Side-chain edits in a minibinder against Bifidobacterium FGAM synthase

The surface this binder covers is built from helices and neighboring loops, with many acidic side chains set around exposed hydrophobic ones. It belongs to phosphoribosylformylglycinamidine (FGAM) synthase from Bifidobacterium, and the sequence used here may be just one domain of that protein.

Target sequence: MTEVVSDAPVNPWGLDLDDPFIALRLTAERLSLVRYVFVVQIEDGIATAGQRASLEYADAVLIGWPDEHAKGLDAPTDEDRRTIDEQIRLMEEYVDKFRTMEQDGDIDGMTDTLIRITERVARVRSIYQPKFLLPTFAEIRRVVQDEWDEDMGKIDSDTVMNDNGESGLAKDVQKAALDADEAGRGTDRASE

Starting binder, 63 residues: MSFRDMPFVEKLKVVARAYEEFDGDEEAMKRALRANGGTERSAEFYIELYFNREYFNGFFRER

The two are predicted to dock like this:
Amino acid sequence: MTEVVSDAPVNPWGLDLDDPFIALRLTAERLSLVRYVFVVQIEDGIATAGQRASLEYADAVLIGWPDEHAKGLDAPTDEDRRTIDEQIRLMEEYVDKFRTMEQDGDIDGMTDTLIRITERVARVRSIYQPKFLLPTFAEIRRVVQDEWDEDMGKIDSDTVMNDNGESGLAKDVQKAALDADEAGRGTDRASE
Amino acid sequence: MSFRDMPFVEKLKVVARAYEEFDGDEEAMKRALRANGGTERSAEFYIELYFNREYFNGFFRER
């Protein structure tokens, strides 16, 4: 710390300055935990395109864990480290809100807050890996909406033709999410 | 199940299989994903993510 602010609190995470890449790992671990809690909270299934998009965005930011990449990266500068510390502070504020919303059963709030947490983690990751273009939430939201609209049109058509597909797709999506967590298998209504 | 109904990780596994099946021919991969229920926009998006090698290579090569 330049000009050592000896009275200031040590950073809330107690970042190990001897490991300049610890923030990269710990932010990803925090997001992974929050994502898991969200999935458990919506165990009846994904009900909105926004919920699906929030999960896909978190997955996009988490995939390809960069431990091996950290070996080839430079340590962050002092300025980068200050930015990282601010992102972690903001992320932890959102994590506290997420926990309160979980206790209150506020799924819409949890969805929005998961997005905000994911954005903080993406910002930290981009400092360490500026050459790797992570998708933005807006990009993912757009694709998810397109898929969602196609599924909803399919359900309406199948319901008219079949009469017994009222909640089948929602159950299939819930089952597929649970199967993906355990066996990596999906449900496919259109499969022959 | 339909491609667009799959969780994110499963979609990427399907893209990886299409890559190997069609030797990285993006148009063939798109046709295959659309034949399995993907939309044009969705297929293009996940194929583009897959070709970002550093972002996804380690994940898929563990499989």

All structures and binding outcomes here are computer predictions, not measurements. Each mutant is compared with the template, meaning the best design so far, which at first is the starting binder.

1. F45L gives a large predicted loss. F45, in the binder's third helix, rests against target I140 and V143, and with leucine there the binder has no reliable modelled position. This template seems to depend on the broad aromatic ring to cover those hydrophobic side chains, and it keeps F45.

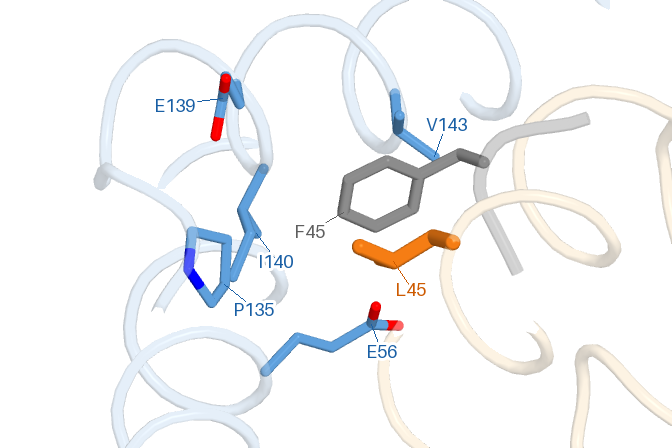
F45L, with the old side chain in gray, the new one in orange, and target residues including I140 and V143 in blue. Each close-up shows one of several predicted models, with close polar atoms joined by dashes; a bond that most other predictions lack is treated as absent in the text.

2. E54R is disfavored by the calculation. Binder E54, also in helix 3, has no consistent partner on the target, and the mutant cannot be placed with confidence. Adding positive charge might look sensible against an acidic surface, but it does not help here, and the contacts do not say why.

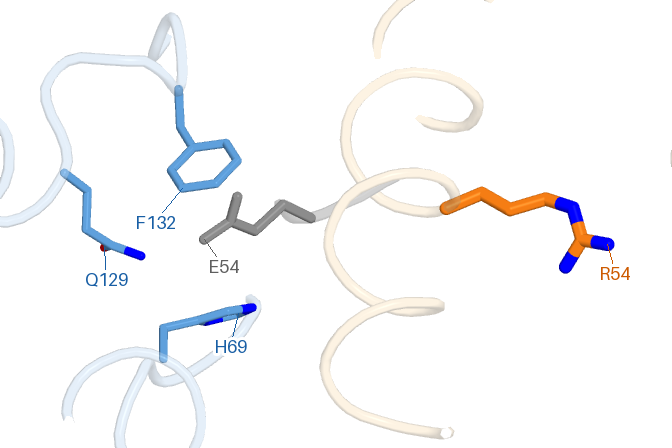
E54R overlaid on the template's pose, near target H69, Q129 and F132.

3. With F45L/E54D, computed binding goes down sharply. The binder again gives up the ring that covers target I140 and V143, while its residue 54 is shortened but stays acidic. No dependable complex emerges. F45L alone already produces a large loss, so the part played by E54D is unknown.

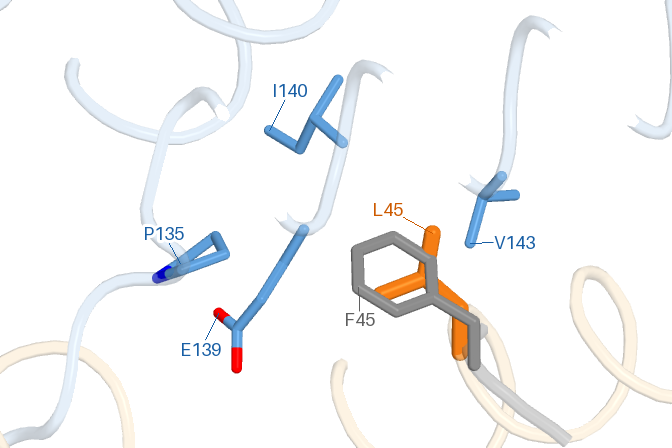
F45L from the double mutant, overlaid on the template's pose beside target I140 and V143.

4. The predicted effect of P7S/Y55R is negative. Binder P7, in the loop before helix 1, makes no lasting contact, and binder Y55 in helix 3 only grazes target I63, G64 and R125. The mutant's placement is uncertain. A more flexible loop or the exchange of a ring for a charge could each be responsible.

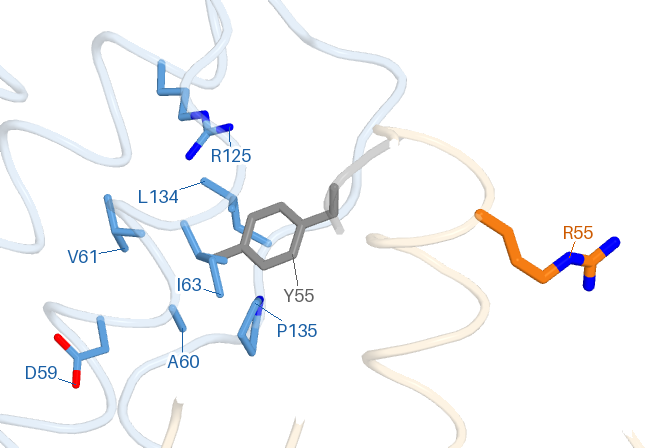
Y55R superimposed on the template's pose, with target residues including I63 and R125.

5. R4K is predicted to be deleterious. From the binder's N-terminal loop, R4 lies along target E147, E150 and D151, forms a salt bridge with D151, and makes a backbone hydrogen bond to target R52. Lysine preserves the charge but yields no convincing bound arrangement, which suggests that arginine's flat, multiply hydrogen-bonding guanidinium group also matters.

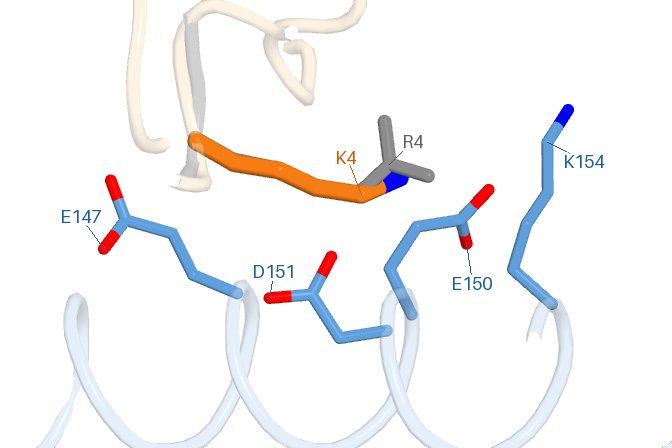
R4K placed on the template's pose among target E147, E150, D151 and K154.

6. F8V brings a large predicted loss. F8, in the binder's first helix, spreads across target E56, D59, A60 and I63. With valine, the model cannot settle on a complex. Valine is hydrophobic too, but it is probably too short to span this patch.

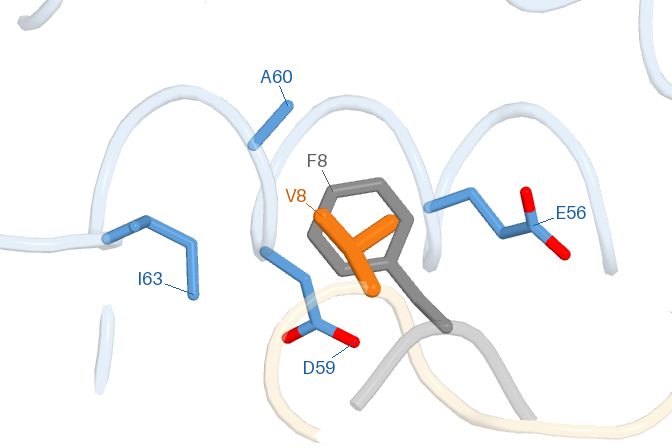
F8V facing target E56, D59, A60 and I63.

7. Computed binding goes down with R4Q/D5N. Making both binder loop residues neutral removes the salt bridge from R4 to target D151, along with the repulsion between D5 and that same aspartate. The resulting pose is unreliable. Losing the arginine may outweigh any relief, though the two edits are not tested separately.

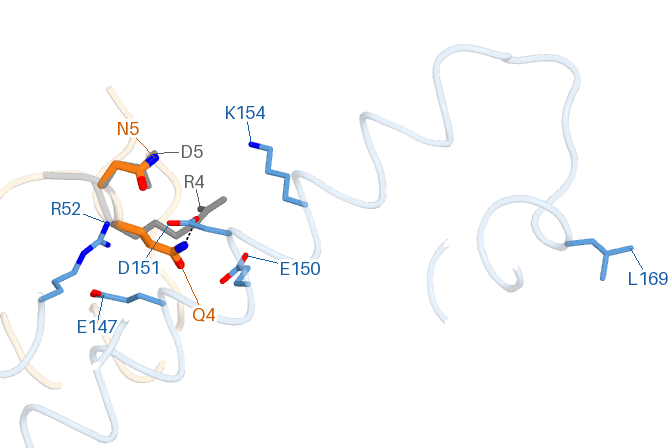
R4Q/D5N with target residues including E147, E150 and D151.

8. F8R is strongly disfavored by the calculation. An arginine in binder helix 1 could in principle pair with target E56 or D59, but no trustworthy complex forms. The likelier need is a broad nonpolar face against target A60 and I63, which phenylalanine supplies.

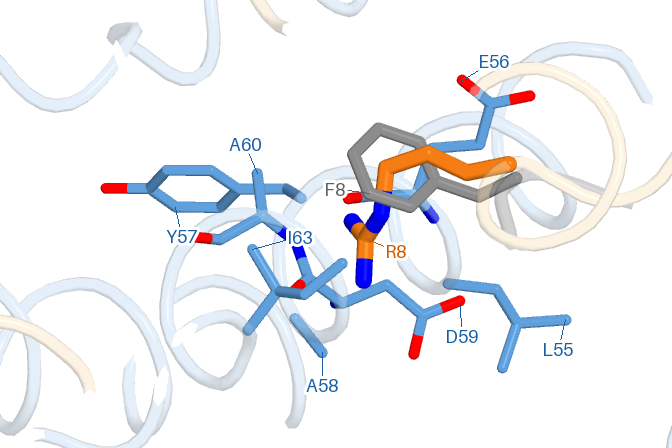
F8R overlaid on the template's pose, near target E56, D59, A60 and I63.

9. For M1Y/R41D, the predicted effect is strongly negative. Binder M1 has no regular contact, whereas R41 in helix 3 leans on target R142 and D146. Aspartate would remove the repulsion with R142, but it would also shorten the side chain and put an acid beside D146. That trade may be the problem, although the mutant has no clear pose and M1Y could contribute.

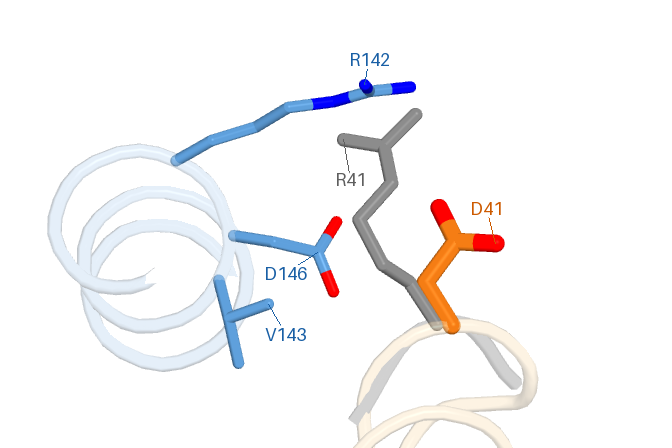
R41D superimposed on the template's pose beside target R142, V143 and D146.

10. F8K sends computed binding far down. The ring's contacts with the target patch around A60 and I63 give way to an ill-defined complex. Valine, arginine and lysine all fare badly at binder position 8, so it appears to need both bulk and hydrophobicity. The starting binder is still the template.

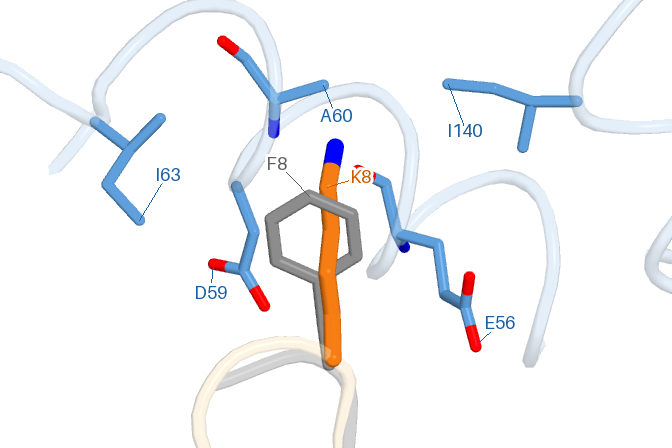
F8K placed on the template's pose, with target residues including A60 and I63.

11. D5R/E48R gives a predicted gain. In the binder's N-terminal loop, D5 sits uncomfortably close to target D151, and R5 turns that repulsion into a salt bridge. The binder shifts, and its R4 is no longer near the like charge of target K154. Position 48 in binder helix 3 has no stable contact before or after. The new bridge is the most visible explanation, but neither edit is isolated. Both enter the template.

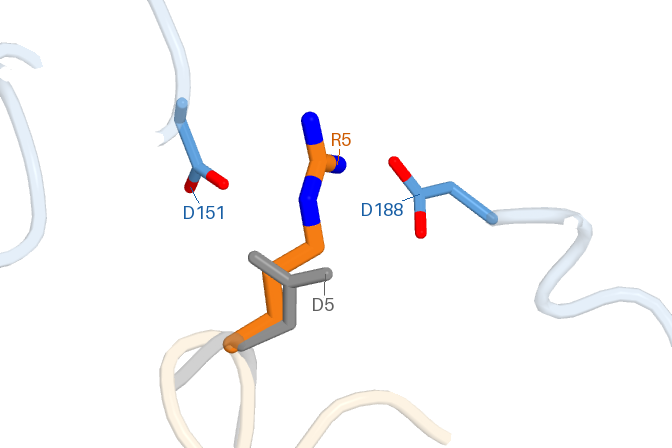
D5R near target D151 and D188, with the previous binder overlaid on the new pose.

12. R4H is predicted to be strongly deleterious. Histidine still touches target E147 and makes a backbone hydrogen bond to target R52, but it loses target E150, and the salt bridge to D151 becomes a hydrogen bond. A shorter, mostly neutral side chain seems a poor match for this acidic cluster. The template keeps R4.

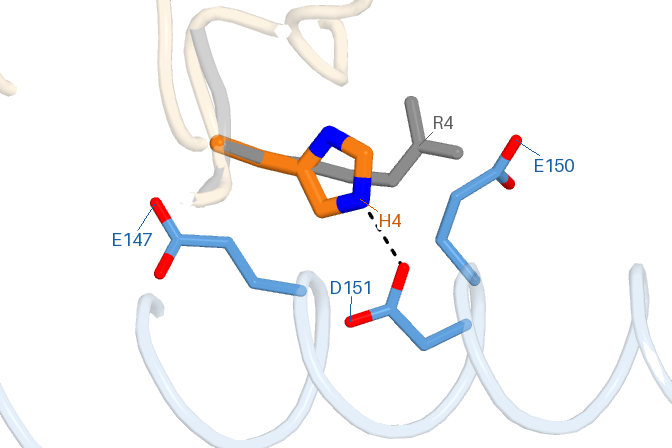
R4H against target E147, E150 and D151, with the template overlaid on the mutant's pose.

13. F45L, now on the template carrying D5R/E48R, produces a large predicted gain. Binder F45 contacts target P135, I140 and V143, while leucine keeps P135 and V143 as the pose shifts. Binder R48 gains a salt bridge to target E139, and binder N52 reaches target F132. Binder T39 picks up target E147, giving up E150 and its hydrogen bond to D146. The same edit is strongly disfavored in mutant 1, so its value depends on the background. Perhaps the smaller side chain permits a seating that pays off only once the new arginines are there to hold it. L45 is carried forward.

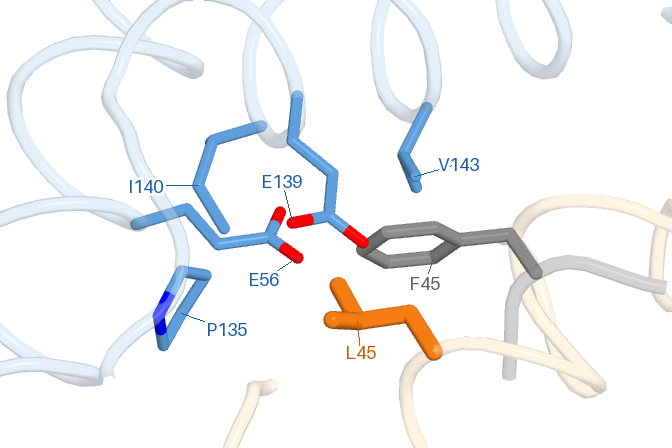
F45L among target E56, P135, E139, I140 and V143.

14. Computed binding drops steeply with T39Y. Binder T39, in the loop leading into helix 3, sits against target D146 and E147. The tyrosine mutant cannot be positioned reliably, plausibly because the ring is too bulky for such a close approach to the target helix. T39 stays.

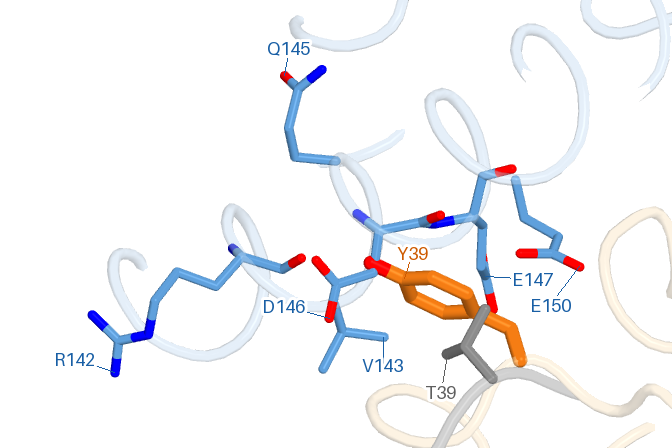
T39Y overlaid on the template's pose, near target V143, D146, E147 and E150.

15. N52Q is favored by the calculation. In binder helix 3, N52 touches only target F132. Glutamine keeps that contact, adds target L133 and hydrogen bonds to its backbone. Binder N57 also gains a hydrogen bond to the backbone of target W65. Loops often leave backbone groups available for pairing, which may be why an amide placed this way helps. Q52 joins the template.

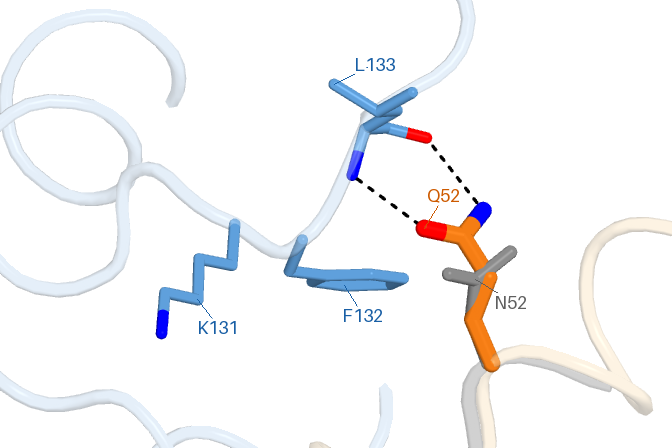
N52Q beside target K131, F132 and L133.

16. Q52F results in a predicted loss. Phenylalanine still lies against target F132 and L133, but its side chain cannot make the backbone hydrogen bond. The binder moves: its R48 now bonds to the L133 backbone, its L49 leaves target F132 for A60 and I63, and its F8 loses I63. The new contacts apparently do not compensate, and the template keeps Q52.

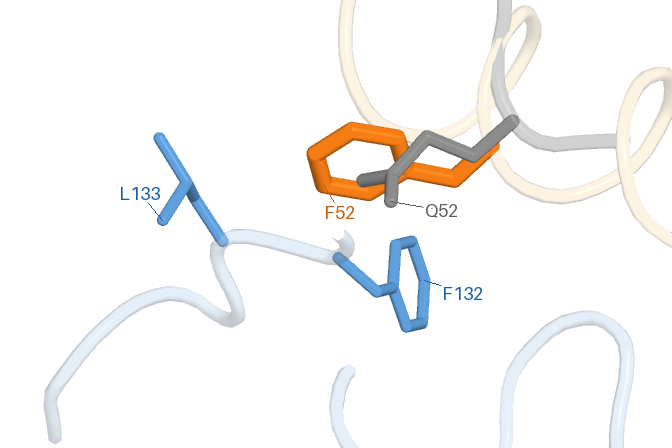
Q52F at target F132 and L133, with the template superimposed on the mutant's pose.

17. The calculation strongly disfavors S42F/Q52Y. Binder S42 in helix 3 hydrogen bonds to target E147, whereas phenylalanine contacts target V143 instead. Binder Y52 retains contact with target F132 and L133, including the backbone hydrogen bond. In the shifted pose, binder R5 loses its salt bridge to target D151, and binder R4 loses target E150. Bulk at position 42 may disturb the grip on the acidic helix, but the cost cannot be assigned to one edit. Neither is kept.

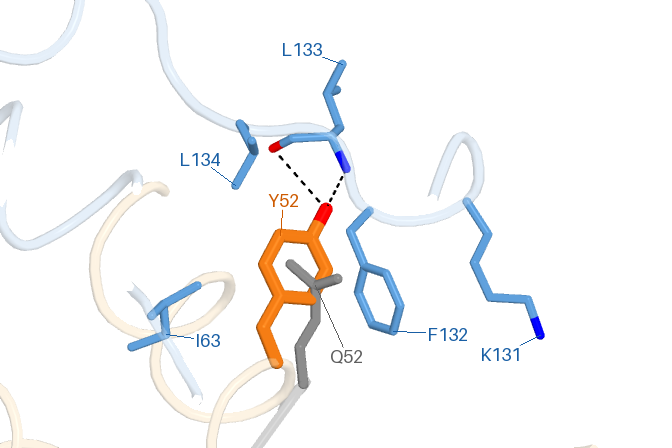
Q52Y near target K131, F132 and L133, with the template overlaid on the mutant's pose.

18. Q52N/F56P has a negative predicted effect. Here asparagine keeps glutamine's contacts, even the hydrogen bond to the target L133 backbone, so that bond does not strictly require the longer side chain. In the binder's C-terminal loop, F56 spans target I63 and F132, while proline reaches only F132. The pose shifts, and binder E54 and Y55 both lose target K71. Losing the ring or constraining the loop could explain the result, though Q52N may share in it. The template is unchanged.

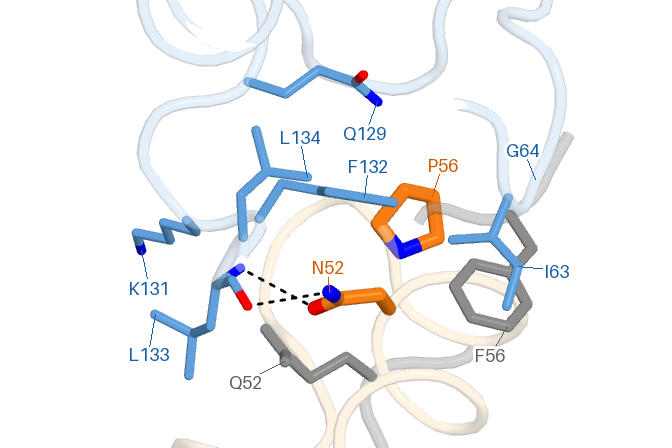
Q52N/F56P with target residues including I63, F132 and L133.

The best design overall is mutant 15, which carries D5R/F45L/E48R/N52Q. Its predicted binding is far better than that of the start, and its interface is modelled with confidence.

Final sequence: MSFRRMPFVEKLKVVARAYEEFDGDEEAMKRALRANGGTERSAELYIRLYFQREYFNGFFRER

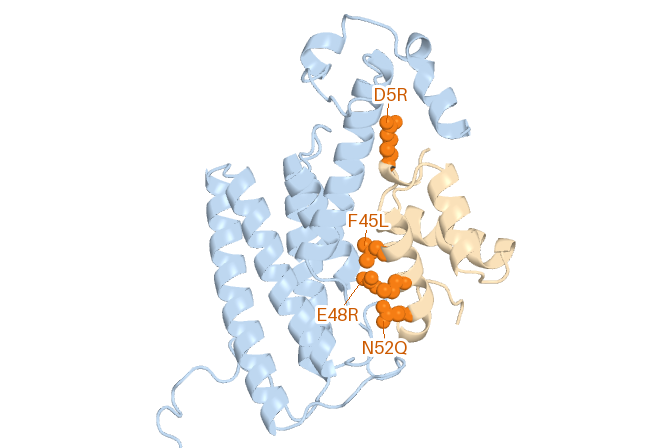
The final complex, with the target in pale blue, the binder in pale orange, and the D5R/F45L/E48R/N52Q side chains as orange spheres.

Along the target's acidic helix, the predictions favor well-placed arginines: binder R4 and R5 at target D151, R41 at D146, and R48 at E139. Of these, R4 has the most direct support, since even lysine is disfavored there. Binder K11 and the small polar T39 and S42 gather around target E147.

On the hydrophobic patches, they favor a large aromatic at binder position 8 against target A60 and I63, and probably another at 56 between I63 and F132. Leucine is preferred at binder 45, against target P135 and V143, but only with D5R/E48R present. At binder 52, they favor glutamine paired with the target L133 backbone.

The computed results argue against small or positively charged residues at binder position 8, replacing R4, bulky rings at 39 and possibly 42, and phenylalanine at 52. They also caution against adding positive charge without a specific partner, and against assuming that an edit behaves alike on every template.